The target is a DNA-binding protein from a Pseudomonadota bacterium.

Target sequence: MVEYLSEKALAKRWGIDFRTLQKWRCQGIGPPFIKIGIAVRYTPQSIKKFEKEHMHSATNNRRFSHKKNSSTTKK

Starting antibody Fv, with heavy (HC) and light (LC) chains each numbered sequentially: VH: EVQLVESGPGLVQPSQSLSITCTVSGFSLTSANVHWVRQSPGKGLEWLGVIWSNGDTEYNAAFISRLSITKDNSKSQVFFKMNSLQPNDTAVYYCDRSTMGIAGLDYWGQGTLVTVSA VL: DVLMTQSPLSLPVSLGDQASISCRSSQTSSGIIDASILEWYLQKPGQSPKLLIYKNSNRYYGVPDRFSGSGSGTDFTLKISRVEAEDLGVYYCFQISEDSYTFGGGTKLEIK

Co-folded model of the target and the binder:
């Protein structure tokens, strides 16, 4: 039936830190999510839609650029 | 009705600090984020930073050494402070709202002109 | 250090024309998922910018359906199917990514 992914499971699927998903939720730019109690969950439908719209397709020029922060959290 | 209103000094001397207060109404600062954006003829629109609903801040790297954003949720006020102003900091300064659902800057203040002169 | 390049800088039109405004991001991917989104704003003379399009293609509340946003990755387009006088002004794109928030330089839509 419907398999709901936790943020850690989704982060593992995408090879990213789960804290990146937390920041994307704060920014409003990541995949849609739902809450079941206090738990954040992602539906397979929202994940597949997001992958279709936001995943890089195969290219001749696969590179992982060295990312320089253009903004920094300050406490 | 959602509103943001900037209140600033108008004129600032070179090397002095700028303080602007953004007063919000029609929403709670605990349920929305406030961004700061400036607009100048030379540089157009520039994003400066944000204070998130939980109070954390994020700054444009070019400004982080001289910019501080704070807020008082109970007064519905956000405070913008930028140090060491120079003439090229002359701009209209805006405070803007965003929320998780839209992410965009859906409400803007009217802006306040800040002029840096000798 | 993302640069957003808009073209054209100025777009003269007649009322009723179709208009197309382009925005290109210099952002390079840091991984297989790009969560960045693009937004479009209109600033009319003497006013603050107003949100038109969010998350690449969604019209904000009250925005007429003659406005449409499209594109993904690094290339984005705003189209106005039939320009009206109220559409004149300066259009800005704005890209939000995990740690970058960048406006384009603007495109002025004006009467021929």
């Amino acid at each position: 039936m419907v398999e709901y992914l936790s943020e850690k499971a989704l982060a593992k699927r995408w090879g990213i830190d789960f804290r990146t998903l937390q920041k994307w939720r704060c920014q409003g730019i990541g995949p849609p999510f739902i809450k079941i109690g206090i738990a954040v969950r992602y539906t397979p439908q929202s994940i597949k839609k997001f992958e279709k719209e936001h995943m890089h397709s195969a290219t001749n020029n696969r590179r992982f650029s060295h990312k320089k922060n253009s903004s920094t959290t300050k406490k | 009705e959602v509103q943001l209103v900037e209140s600033g000094p108008g004129l600032v001397q070179p090397s002095q600090s700028l303080s602007i207060t953004c007063t919000v109404s029609g929403f709670s600062l605990t349920s929305a984020n406030v961004h700061w954006v400036r607009q100048s003829p030379g540089k157009g629109l520039e994003w400066l930073g944000v204070i998130w609903s939980n109070g954390d801040t994020e700054y444009n790297a070019a400004f982080i050494s001289r910019l501080s954003i704070t807020k008082d949720n109970s007064k519905s006020q956000v405070f913008f402070k930028m140090n060491s102003l120079q003439p090229n900091d002359t701009a209209v300064y805006y405070c803007d709202r965003s929320t998780m659902g839209i992410a965009g800057l859906d409400y803007w203040g009217q802006g306040t002109l800040v002029t840096v002169s000798a | 250090d993302v640069l957003m390049t808009q073209s054209p800088l100025s777009l003269p039109v007649s009322l009723g024309d179709q208009a197309s405004i382009s925005c290109r991001s210099s952002q390079t991917s840091s991984g297989i998922i790009d969560a960045s989104i693009l937004e479009w704003y209109l600033q009319k003379p003497g006013q603050s910018p107003k949100l038109l399009i969010y998350k690449n293609s969604n019209r904000y509340y009250g925005v007429p359906d003659r406005f449409s946003g499209s594109g993904s990755g690094t290339d984005f387009t705003l189209k106005i199917s039939r320009v009206e006088a109220e559409d004149l002004g300066v259009y800005y794109c704005f890209q939000i990514s995990e740690d970058s928030y960048t406006f384009g330089g603007g495109t002025k839509l004006e009467i021929k």

All structures and binding changes described here are computed predictions rather than measurements.

## Trial 1: Three hydroxyls

LC S29Q, S36V and Y101A each remove a hydroxyl. LC S29 rests against target H56, LC S36 has no stable partner, and LC Y101 hydrogen-bonds to target Q27 and touches target S71. The mutant is classed as affinity-reducing in prediction, and the starting design stays. No reliable pose emerges, so the missing tyrosine bond is only a possible cause.

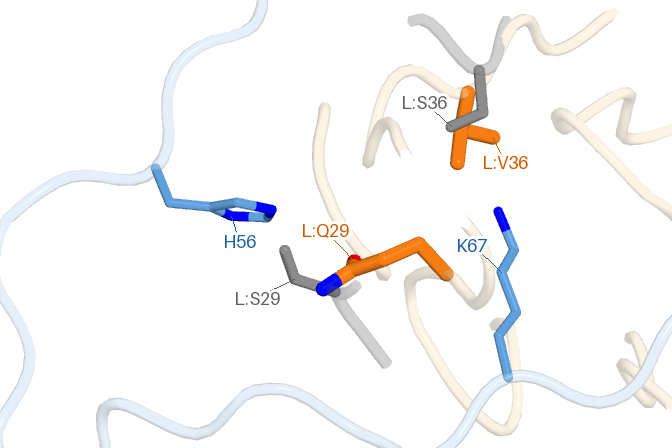
LC S29Q and S36V on the earlier pose near target H56 and K67, with old side chains gray, new ones orange and target residues blue. Throughout, dashed lines are the polar contacts of just the one model drawn; some don't hold up in repeat predictions, and the text doesn't count them.

## Trial 2: Both CDR3 loops

HC M100Y and A103D alter residues lying against target C26 and G28, while LC D99L alters one whose backbone bonds to target S71. Introducing them lowers predicted affinity. The complex cannot be placed confidently; added bulk or charge may fit poorly against the target's glycine.

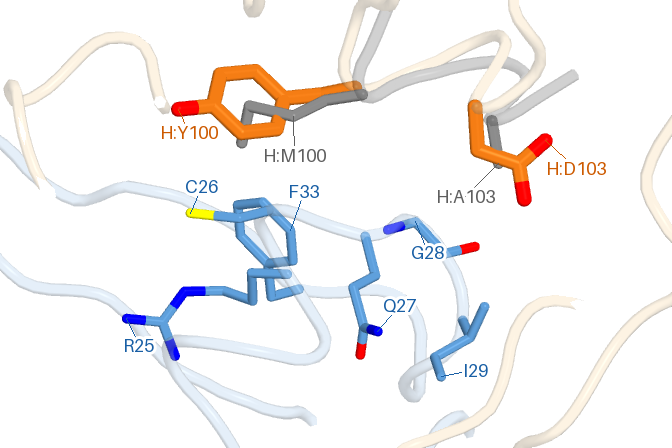
HC M100Y and A103D beside target C26, Q27 and G28.

## Trial 3: Acids in CDR-L1

LC S30D, G31E and I32D replace residues that respectively touch target K67, graze target H56 and F64, and pair backbones with target H56. Modelling suggests that the binder roughly retains its affinity, and the starting design stays. The pose shifts and none of the acids finds a lasting partner, leaving the unchanged outcome unexplained.

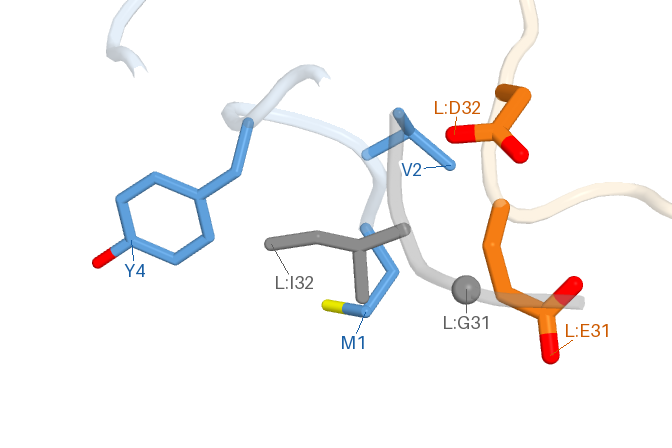
LC I32D and G31E near target M1, V2 and Y4, with the old binder laid onto the new pose.

## Trial 4: An isomer and a ring

LC I33L changes a residue nestled among target W14, W24, F50, E51 and M55; LC S100Y changes one skimming target S70 and S71. Together they have little effect on predicted binding and are not kept. Leucine still meets target W14, F50 and M55, probably preserving enough hydrophobic packing, while tyrosine only brushes target N69.

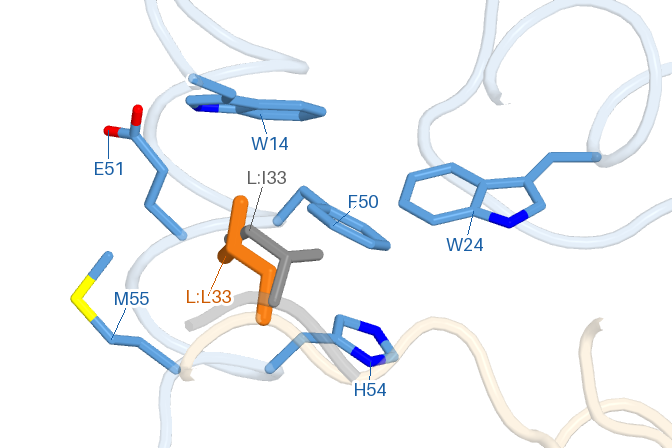
LC I33L among target W14, W24, F50 and M55.

## Trial 5: Neutral polar replacements

HC E58Q removes a charge paired with target K23, on a residue also bonded to target S71. HC M100T shortens a side chain touching target C26. Interaction is predicted to be strongly favoured, making this the best design so far.

Glutamine only grazes target K23 and Q27, threonine still meets target C26, and LC D34 gains a hydrogen bond to target H56. Several contacts with the target's C-terminal tail disappear. The salt bridge seems dispensable, but neither mutation can be credited alone.

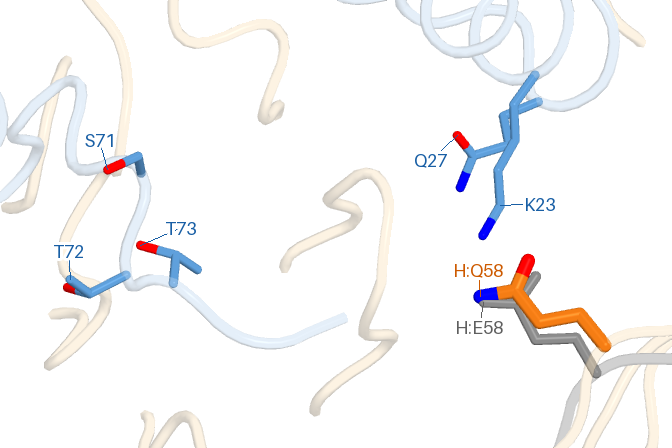
HC E58Q near target K23, Q27 and S71.

## Trial 6: A proline and two fewer acids

LC I32P, E98T and D99N come next. LC I32 pairs backbones with target H56; LC E98 lies against target K23 and W24, its backbone bonding to target K23 and Q27; LC D99 forms a salt bridge with target K23. The computed classification is affinity-enhancing, and all three are carried forward.

Those backbone bonds survive. Threonine adds a hydrogen bond to target W24, asparagine bonds to target K23 and S71, and proline touches target F64. Better polar pairing and a stiffer loop may both contribute.

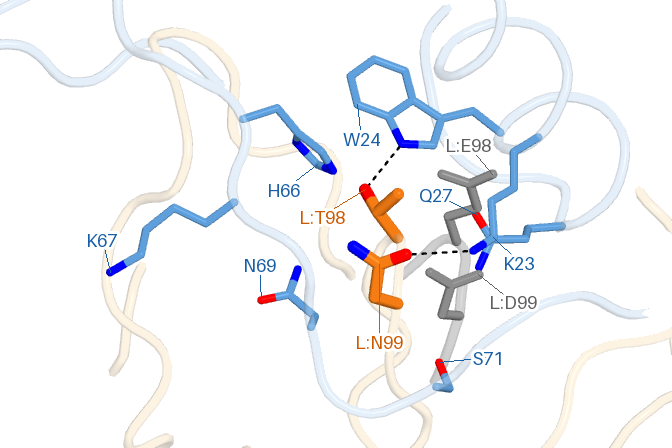
LC E98T and D99N beside target K23, W24, Q27 and S71.

## Trial 7: Consecutive CDR-L1 positions

LC S29D, S30N and G31T replace two residues bonded to target H56 and, between them, a serine skimming target F64 through K67. Introducing them keeps predicted affinity about level, and they are set aside. LC D29 and T31 both reach target H56 through their backbones, which may explain the tolerance.

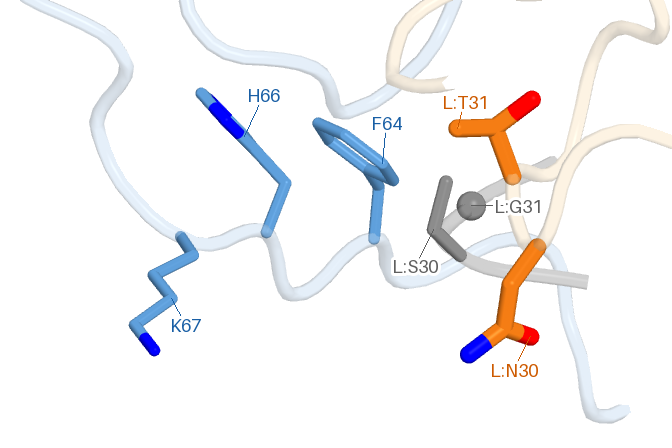
LC S30N and G31T near target F64, H66 and K67.

## Trial 8: Small polar substitutions

LC S30N and G31T return, at positions touching the target's tail and H56, with LC S36T at an unengaged position. Modelling suggests that affinity is retained, and the best design so far stands. Asparagine bonds to the backbone of target S65 and LC T31 meets target I16, but LC I33 leaves target W24. Gains and losses plausibly cancel.

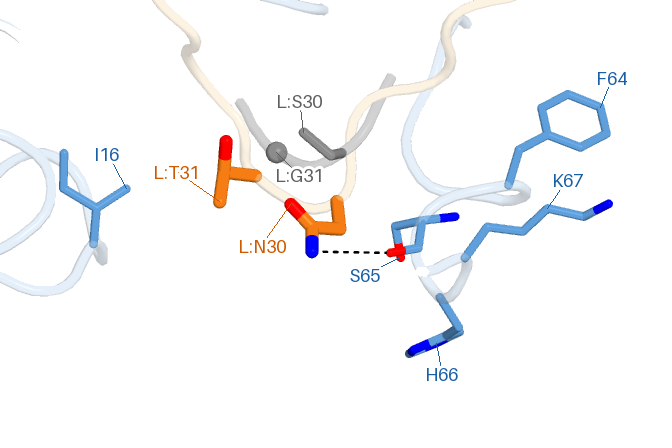
LC S30N and G31T near target I16 and S65.

## Trial 9: Glycine, valine and proline

LC S29G, T98V and S100P remove hydroxyls from residues that respectively bond to target H56, bond to target W24, and graze target S70 and S71. In this binder, they severely impair predicted binding. Without a dependable pose, loss of the threonine's bond cannot be separated from altered loop flexibility.

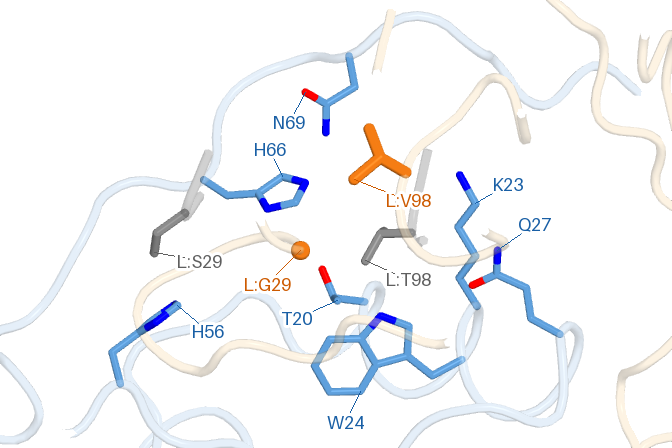
LC T98V and S29G on the earlier pose, near target W24 and H56.

## Trial 10: Backbone-bonding positions

LC G31Q, D34P and S97L change residues whose backbones bond to target H56, H54 and Q27, respectively. Interaction is predicted to be disfavoured. Leucine keeps its bond, but glutamine loses its own and proline merely rests against target H54. Proline lacks an amide hydrogen to donate, a plausible liability here.

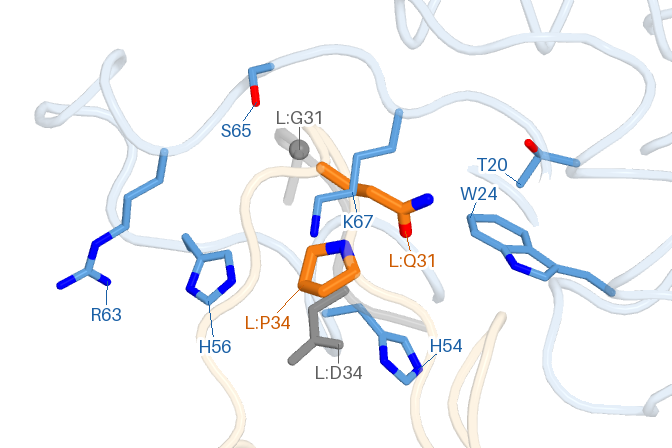
LC D34P and G31Q near target W24, H54 and H56.

## Trial 11: Redistributing bulk

HC W52V shrinks a residue spanning target K23, C26 and T73, while LC G31R and I96Y enlarge partners of target H56 and I29. The predicted classification is strongly affinity-reducing. Valine reaches only target C26, arginine loses the bond to target H56, and tyrosine stays on target I29. Reduced aromatic coverage and a disturbed CDR-L1 are both candidate causes.

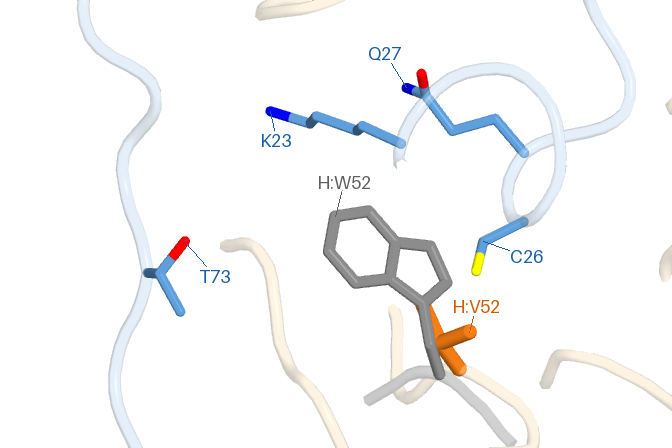
HC W52V beside target K23, C26 and T73.

## Trial 12: Two amides and an isoleucine

HC Y59Q and T100N accompany LC A35I. HC Y59 contacts target T72 and K74, HC T100 now touches target G28, and LC A35 sits against target W24 and I29. Introducing these mutations lowers modelled affinity. Isoleucine also reaches target F50 and asparagine bonds to the backbone of target R25, but the pose shifts and CDR-H2 loses tail contacts. The extra bulk may displace the binder.

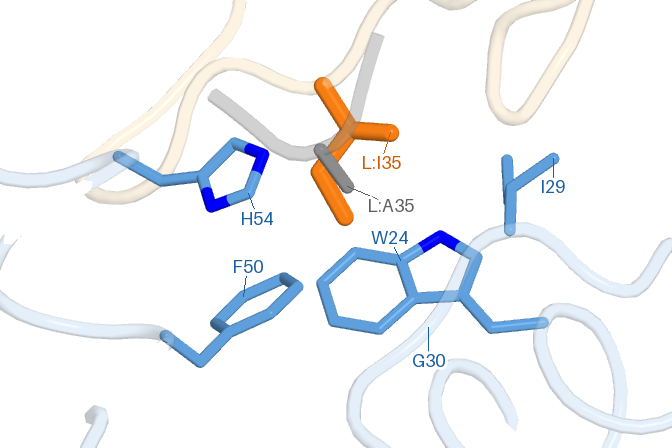
LC A35I among target W24, I29 and F50.

## Trial 13: More hydrophobic side chains

LC S30I and S100Y replace serines at the fringe of the target's tail, and LC T98V removes the hydroxyl beside target W24. Modelling suggests a large loss of affinity. Valine still touches target W24 but cannot hydrogen-bond to it, and its backbone bond to target Q27 disappears. Both variants containing LC T98V fare badly, implicating the hydroxyl without isolating it.

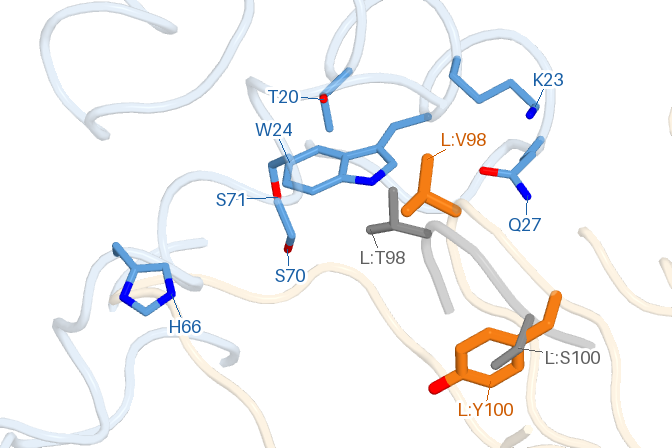
LC T98V and S100Y near target W24, Q27 and S71.

## Trial 14: Polar groups in two loops

LC G31T, A35N and Y101H alter, in turn, partners of target H56, target W24 and I29, and target Q27. Together they greatly impair computed binding. Threonine meets target I16, asparagine adds a bond to the backbone of target I29, and histidine scarcely reaches target Q27. Losing the tyrosine's bond or placing an amide among hydrophobic residues could be responsible.

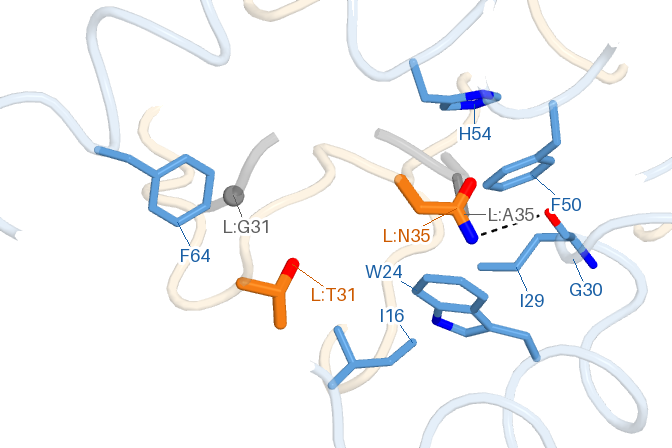
LC A35N and G31T near target I16, W24, I29 and F50.

## Trial 15: Two asparagines

HC D56N neutralises the salt-bridge partner of target K75, and LC S30N changes a serine skimming the target's tail. Interaction is expected to be essentially unaffected, and the pair is not adopted. Neither asparagine holds a steady contact, suggesting that this salt bridge contributes little.

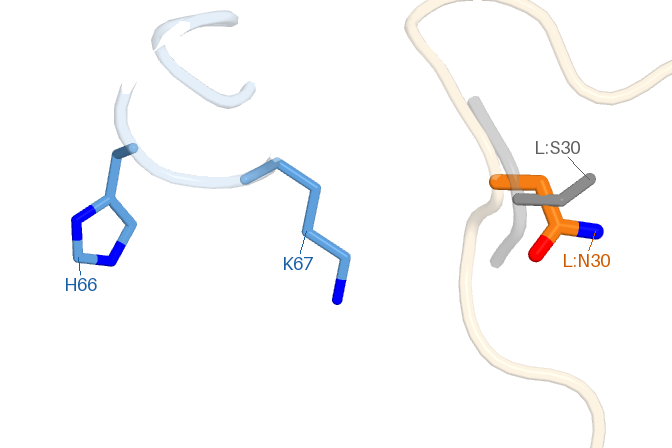
LC S30N near target H66 and K67.

## Trial 16: A ring and two charge changes

HC W52Y replaces the ring lying against target K23, C26 and T73, while HC D56N and LC S29D alter partners of target K75 and H56. The mutant is classed as affinity-enhancing in prediction and becomes the best design so far.

Tyrosine covers target C26 and Q27, LC D29 bonds through its backbone to target H56, and HC N56 is unengaged. HC T100 regains target C26 and LC P32 meets target I16 as further tail bonds disappear. The other two mutations appeared in neutral variants, which points tentatively to the tyrosine, although it is never tested alone.

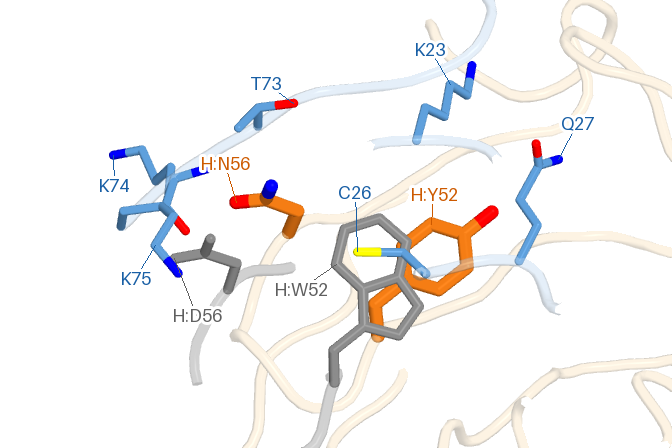
HC W52Y and D56N near target C26, Q27 and K75.

## Trial 17: Leucine and histidine

LC D34L changes a residue bonded to target H54 and touching target H56; LC Y101H changes one bonded to target Q27. Introducing them lowers predicted affinity. Leucine keeps only part of the bonding to target H54, histidine only brushes target Q27, and LC G31 loses its bond to target H56. A thinner hydrogen-bond network is the likely reason.

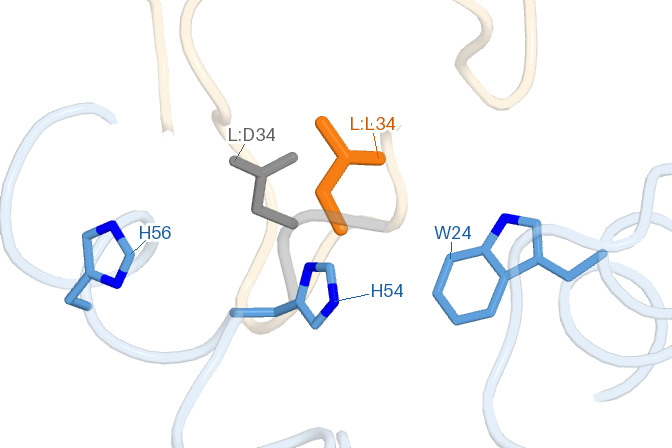
LC D34L beside target W24, H54 and H56.

## What the predictions favour

The overall best design comes from trial 16 and carries HC W52Y, D56N, E58Q and M100T with LC S29D, I32P, E98T and D99N. It is predicted to bind far better than the start, with a confidently modelled interface.

Final sequence: VH: EVQLVESGPGLVQPSQSLSITCTVSGFSLTSANVHWVRQSPGKGLEWLGVIYSNGNTQYNAAFISRLSITKDNSKSQVFFKMNSLQPNDTAVYYCDRSTTGIAGLDYWGQGTLVTVSA VL: DVLMTQSPLSLPVSLGDQASISCRSSQTDSGPIDASILEWYLQKPGQSPKLLIYKNSNRYYGVPDRFSGSGSGTDFTLKISRVEAEDLGVYYCFQISTNSYTFGGGTKLEIK

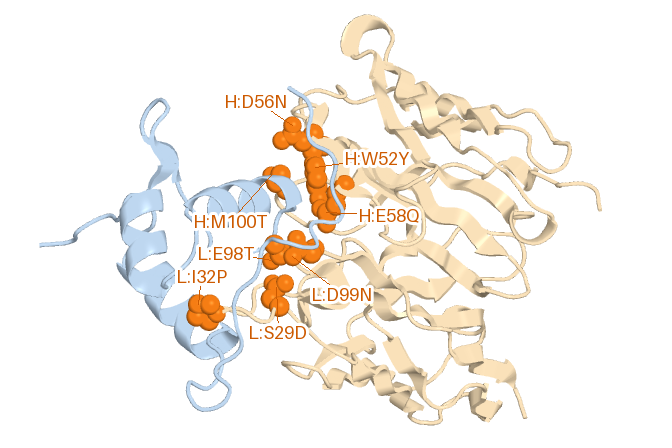
The final complex, with the target pale blue, the binder pale orange and side chains that differ from the start as orange spheres.

The predictions favour a binder centred on target K23 through I29, the neighbouring hydrophobic patch, and target H54 through H56. Because mutations come in groups, individual preferences remain inferences.

Target W14, W24, F50 and M55 suit a branched aliphatic residue at LC 33, with a small alanine at LC 35. Target K23, W24 and Q27 suit the neutral hydrogen-bonding partners LC N99, T98 and Y101, respectively. Around target C26, the favoured pairing is an aromatic ring at HC 52 and a compact threonine at HC 100. LC P32 and D34 supply backbone bonds to target H56 and H54.

Salt bridges and contacts with the target's tail appear expendable. The changes to avoid are removing the hydroxyl-bearing residues at LC 98 or 101, enlarging LC 35, replacing the HC 52 ring with a small aliphatic group, and disrupting the backbone pairing of CDR-L1.